User: What surface does this antibody cover on its target, a ParE-like toxin from a Cupriavidus toxin/antitoxin system?

Target: MKLLWTPQALKQRIAIRSFIAQHDPIAAVRMERRLNEAAARLLHFPELGTASRCTGAREYVAHEHYRLIYEFNEGVIWIIGIAHTSRRSL

Starting Fv: VH: QVQLQQPGAELVKPGASVKLSCKASGYTFTSYLMNWVKQRPGQGLEWIGNIIPGSGETHYNEKFKNKATLTVDTSSSTAYMQLSSLTSDDSAVYYCANLRSSSAYWGQGTLVTVSA VL: DIVMTQAAPSVPVTPGESVSISCRSSKSLVDLNGNILLYWFLQRPGQSPQLLIYRGSNRGSGVPDRFSGSGSGTAFTLRISRVEAEDVGVYYCLQVLSFPNTFGAGTKLELK

A model of the two together, with the target as the first chain:
Amino acid sequence: MKLLWTPQALKQRIAIRSFIAQHDPIAAVRMERRLNEAAARLLHFPELGTASRCTGAREYVAHEHYRLIYEFNEGVIWIIGIAHTSRRSL
Amino acid sequence: QVQLQQPGAELVKPGASVKLSCKASGYTFTSYLMNWVKQRPGQGLEWIGNIIPGSGETHYNEKFKNKATLTVDTSSSTAYMQLSSLTSDDSAVYYCANLRSSSAYWGQGTLVTVSA
Amino acid sequence: DIVMTQAAPSVPVTPGESVSISCRSSKSLVDLNGNILLYWFLQRPGQSPQLLIYRGSNRGSGVPDRFSGSGSGTAFTLRISRVEAEDVGVYYCLQVLSFPNTFGAGTKLELK
């Protein structure tokens, strides 16, 4: 079993960290920890996230404001994006 | 049709080691963790640890970190647990278990008897 | 470590009665997605454990509907309506929120 981040997802992760760190570096560290803990839970239970009817990707809430968007196939988890929890997506 | 096959019994001498097997079938072995559980006669269930197939990453209960070593052979879809420096306290049934978010599957257990 | 407590080591029952078995955790077992990371297992005499309930309230495949799980947070209940002779055994709760995963001590269901 492997967990990998797409370049897009990595870019989003860096953007979130940088945005938070501008005003609260401690909160930025805590956010990285929360995202890492959520990713580790998906390594434990890769099917725990909710499947999207539209895309076939899965979503797992990592933080009050962020959820991981991922795919799980053949023992590989791809984190393909990070979405804001309360936002509607198109 | 998920099956976890374990040998029924192992008889071993104190101070020796034993390597217990758990052969998985009916699912993609590398997609789910393998857990190991101890049960002494007349006692409850005790989680030993687990292993992530493919990477070999392990998590151990502190109580067992110097007793048990978890490995896998992905080519044969088999998980192993080696128990070292056996004493009578290690006499127990040992289960492998595939625990998922919406299901769980158990082997039939291997009875380990440590006799002088 | 998350401590799992099953306060009753045994529960005697008469066939046809309904019973409840309790399990408490030292920490909430609910993740931010609302998943309850708790299992219930039955171990019949001489057998390996079998799944009854996953994620706190969902019956495993082939499990009769007289078994139900409830509760959230730190308090959980397994209810067995119309107990049958084959329900005899030891009932364990298991948390899988964090490592080490931990079992309750078990509650033995006895006919009488």

Model: It covers a patch of helix, strands and loops, along with the toxin's N-terminus. All structures and binding effects here are computed predictions, not laboratory measurements. Numbering runs sequentially along each chain.

User: What is the expected affinity change for heavy I52W?

Model: A decrease from the starting design. This CDR-H2 isoleucine rests against target M1, whereas the tryptophan design has no reliable placement. The ring may be too bulky there.

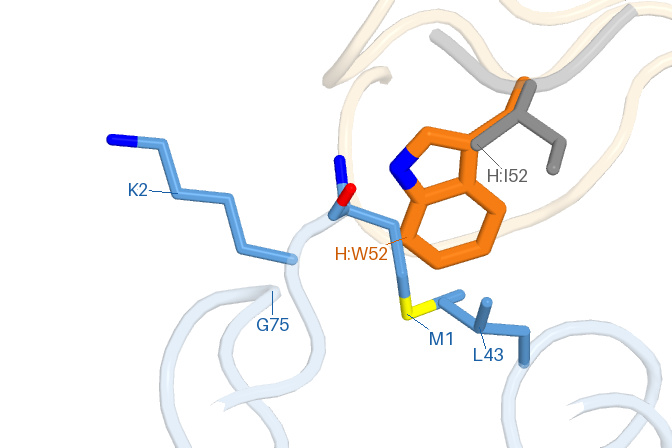
Heavy I52W overlaid on the earlier pose, with the old side chain gray, the new one orange and target residues, including M1 and L43, blue. These views use one predicted model apiece and draw its polar contacts as dashes; the text goes by what most predictions agree on, which may be fewer bonds.

User: What does heavy T30M do to affinity?

Model: It raises predicted affinity greatly, making this the current lead. Either residue at this CDR-H1 position forms a backbone-to-backbone hydrogen bond with target M1. Neighbouring heavy S31 now meets target F72, so the benefit may come from how the loop settles.

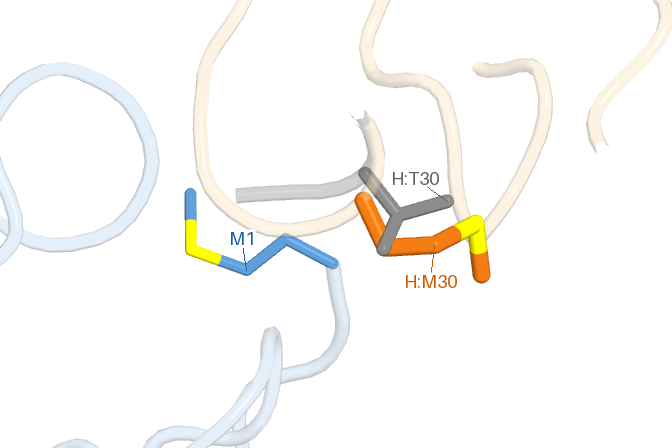
Heavy T30M beside target M1.

User: Is light F99G likely to reinforce the interaction?

Model: No, it is predicted to undermine it. The CDR-L3 phenylalanine lies against target H44, while glycine makes no lasting contact. Losing that ring-to-ring packing is the probable cost.

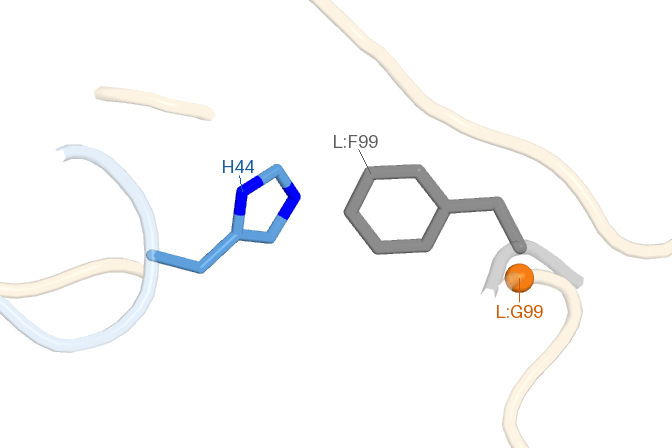
Light F99G beside target H44.

User: Which binds more strongly, heavy L99Y or the current lead?

Model: The current lead, by a wide predicted margin. The CDR-H3 leucine only grazes target F45, and tyrosine leaves the binding arrangement uncertain. Perhaps the larger ring disturbs the loop's shape.

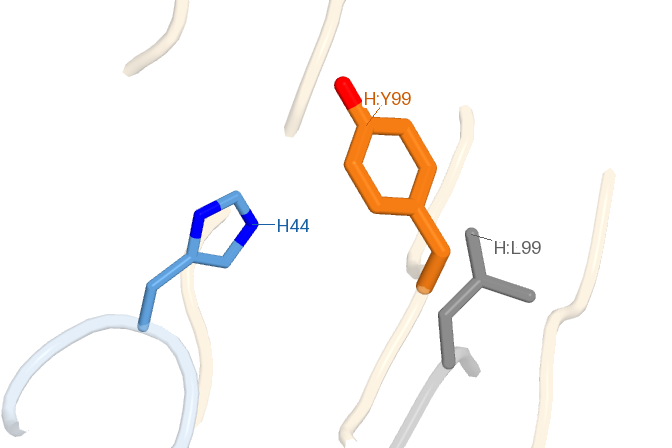
Heavy L99Y with target H44.

User: Is binding gained or reduced with heavy G54Y?

Model: Predicted binding is sharply reduced. This CDR-H2 glycine sits just within reach of target M1, and the tyrosine design finds no convincing fit. The loop may need glycine's small size or backbone freedom.

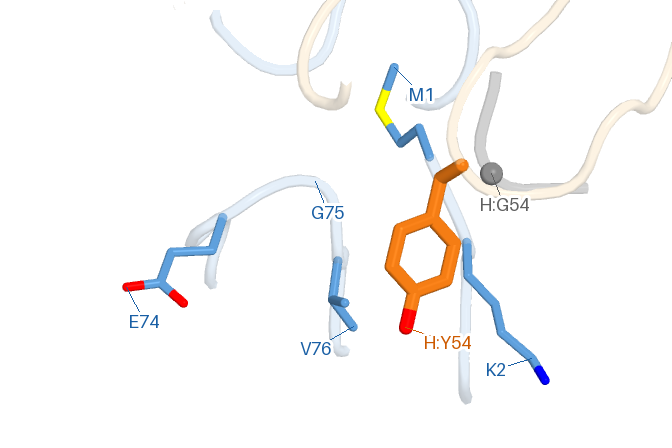
Heavy G54Y with target M1, K2, E74 and G75.

User: What affinity change is expected for heavy G54M?

Model: A large decrease. Glycine's faint contact with target M1 again gives way to an uncertain pose. Methionine is flexible, so the trouble seems to go beyond rigid rings.

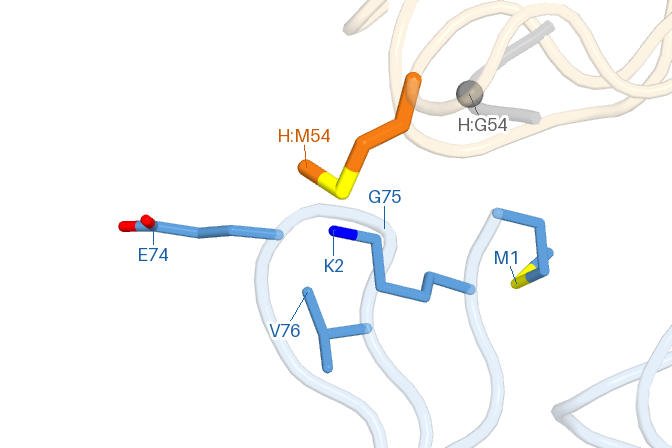
Heavy G54M with target M1, K2, E74 and G75.

User: What does heavy L33P do to affinity?

Model: It raises modelled affinity and joins heavy T30M in the current lead. Proline keeps leucine's packing against target H44, and heavy I52 now reaches that histidine too. The compact ring may stiffen CDR-H1 or make room for the isoleucine.

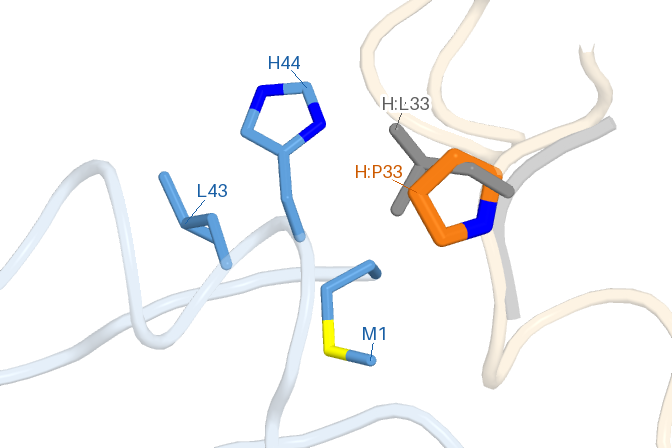
Heavy L33P with target M1, L43 and H44.

User: Are heavy S31T and light L32Y together likely to reinforce the interaction?

Model: No, the pair is predicted to weaken it. Threonine keeps serine's contact with target F72 but loses its hydrogen bond to the target G75 backbone, and heavy Y32 comes off target P46.

In CDR-L1, leucine touches target V61 and H63. Tyrosine retains both, adds target A62 and E64, and hydrogen-bonds to target R34, while light D31 gains packing against target Y60. The heavy-chain losses may outweigh these extra contacts, but neither mutation is assessed alone.

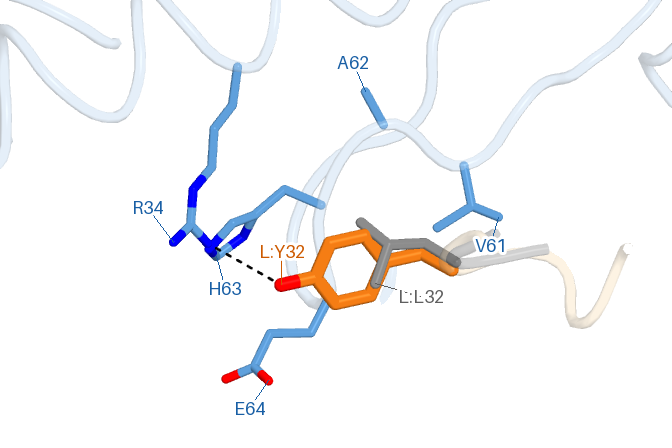
Light L32Y with target R34, V61, A62, H63 and E64.

User: How does heavy G54A rank against the current lead?

Model: The current lead is predicted to bind more strongly. Alanine packs against target M1, which glycine only brushes, but heavy P53 loses its backbone hydrogen bond to that residue. Together with tyrosine and methionine, this suggests that even a methyl group disturbs the loop's fit, and larger groups disturb it more.

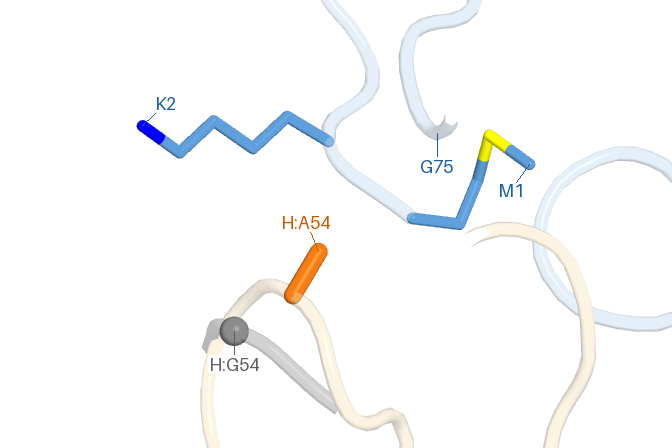
Heavy G54A with target M1, K2 and G75.

User: Is binding gained or reduced with light L32V plus light V96G?

Model: Greatly reduced, in the prediction. At light position 32, valine touches target Y60 in place of V61 and H63. In CDR-L3, light V96 packs against target F45, whereas glycine merely skims target R41 and F45. Light L37 also loses target L48. Thinner hydrophobic packing is a plausible cause, though each mutation's share is unknown.

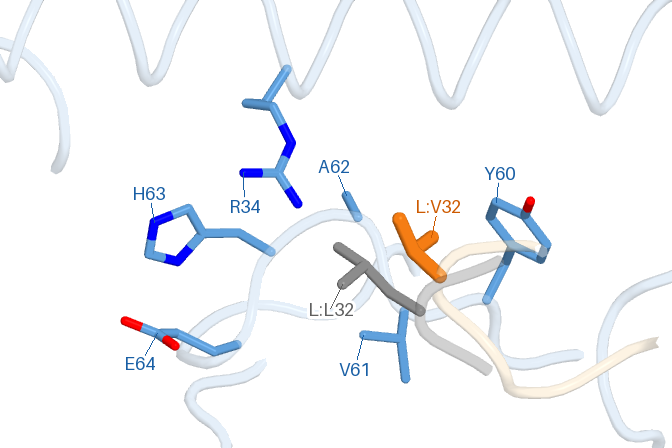
Light L32V with target Y60, V61 and H63.

User: What is the expected affinity change for heavy R100L?

Model: A steep decrease. This CDR-H3 arginine hardly touches target F45, and the leucine design cannot be placed with confidence. The contacts do not explain so large an effect.

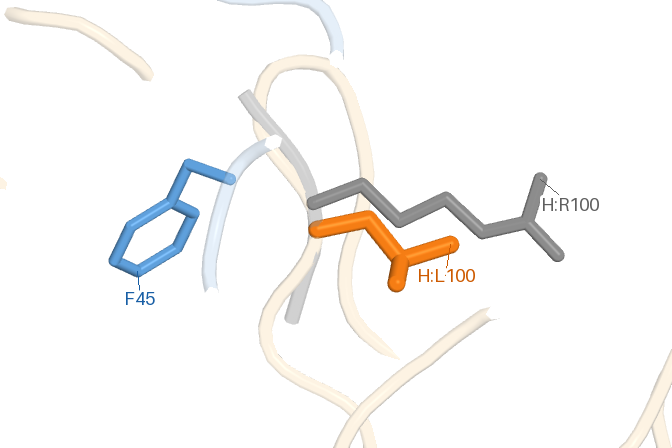
Heavy R100L with target F45.

User: What does light N33D do to affinity?

Model: It raises predicted affinity, so the current lead takes it on. Like asparagine, this CDR-L1 aspartate lies against target Y60 and V61 and hydrogen-bonds to the V61 backbone. Nearby, light D31 gains packing with target Y60, and light L32 with target R34. The negative charge may suit a surface bearing arginines while preserving the side chain's shape, though no salt bridge appears.

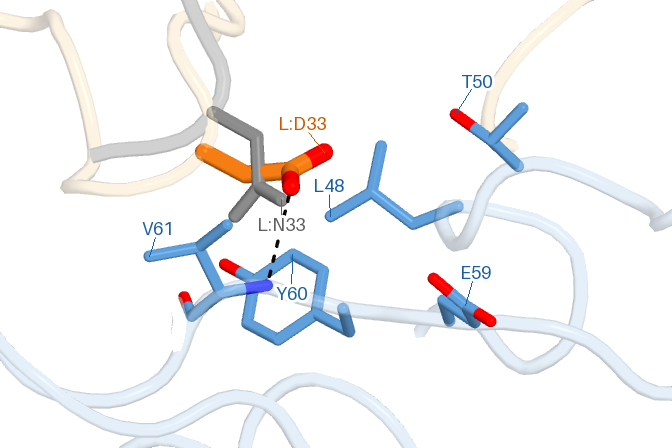
Light N33D with target Y60 and V61.

User: Is light D33S likely to reinforce the interaction?

Model: No, modelled binding weakens. Serine keeps aspartate's contacts with target Y60 and V61, including the hydrogen bond, but the binder shifts and light L32 parts from target R34. Aspartate's size or charge may help position the loop.

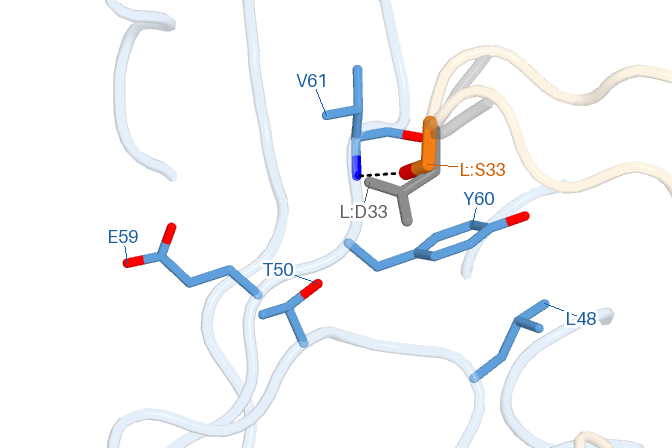
Light D33S with target Y60 and V61.

User: Which binds more strongly, the current lead or a design adding heavy E57I and light N101Y?

Model: The new design is predicted to be stronger and becomes the current lead. In CDR-L3, asparagine has no stable target contact, while tyrosine settles against target F45. In CDR-H2, glutamate brushes target L43, while isoleucine holds no consistent contact. Heavy S55 also gains a hydrogen bond to the target M1 backbone. Aromatic packing is an appealing explanation, but neither mutation can be credited separately.

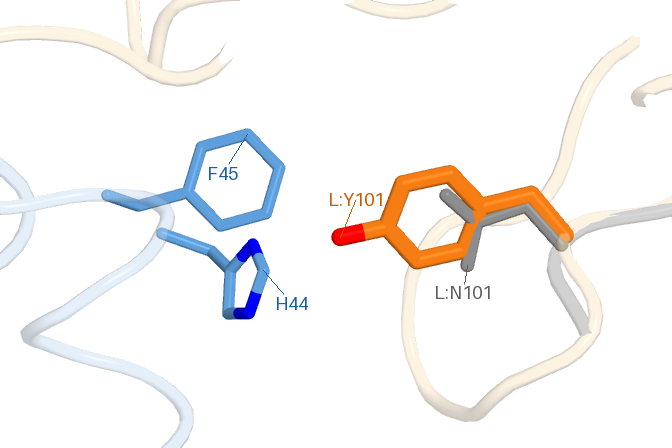
Light N101Y with target H44 and F45.

User: Is binding gained or reduced with light D33Y?

Model: Computed binding is heavily reduced. Tyrosine still touches target V61, and it adds packing and a hydrogen bond with target T50. However, it gives up aspartate's contact with target Y60 and the bond to the V61 backbone, and light L32 loses target R34. It is probably too long to preserve that close fit.

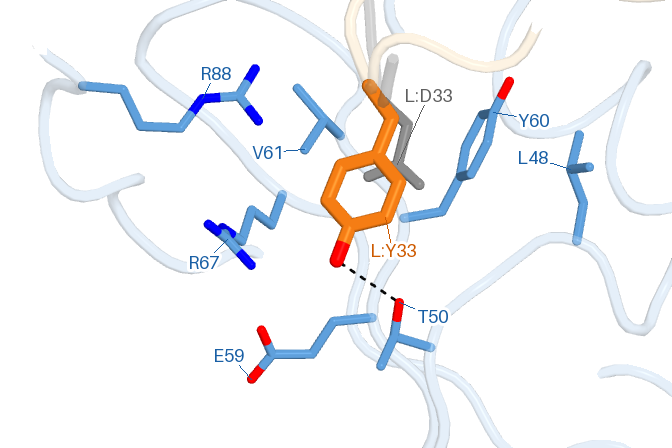
Light D33Y with target T50, Y60 and V61.

User: Which design comes out best overall?

Model: The one carrying heavy T30M, L33P and E57I with light N33D and N101Y. It is predicted to bind far better than the starting design, and its interface is modelled with confidence.

Final Fv: VH: QVQLQQPGAELVKPGASVKLSCKASGYTFMSYPMNWVKQRPGQGLEWIGNIIPGSGITHYNEKFKNKATLTVDTSSSTAYMQLSSLTSDDSAVYYCANLRSSSAYWGQGTLVTVSA VL: DIVMTQAAPSVPVTPGESVSISCRSSKSLVDLDGNILLYWFLQRPGQSPQLLIYRGSNRGSGVPDRFSGSGSGTAFTLRISRVEAEDVGVYYCLQVLSFPYTFGAGTKLELK

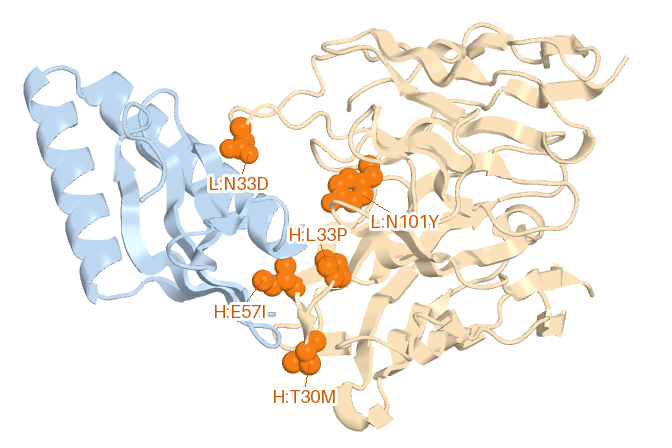
The whole final complex, with the target pale blue, the binder pale orange and side chains that differ from the start as orange spheres.

User: What does this target want from a binder?

Model: The predictions favor nonpolar and aromatic packing around target H44 and F45. Heavy P33, heavy I52 and light F99 meet the histidine, while light V96 and Y101 meet the phenylalanine, although the evidence for those two comes from paired mutations.

Around target M1, they favor hydrogen bonds to its backbone from heavy M30, P53 and S55, with methionine preferred over threonine at heavy position 30 and glycine kept at heavy position 54. Nearby, heavy S31 supplies a small polar side chain for the target G75 backbone. Along target Y60 and V61, they favor a short, acidic aspartate at light position 33, with light L32 against target R34 and H63.

They argue against enlarging heavy I52, G54 or L99, replacing heavy R100 with leucine, removing the ring of light F99, or exchanging light D33 for serine or tyrosine. Designs that gain side-chain contacts while losing a hydrogen bond to the target's backbone consistently have weaker predicted binding.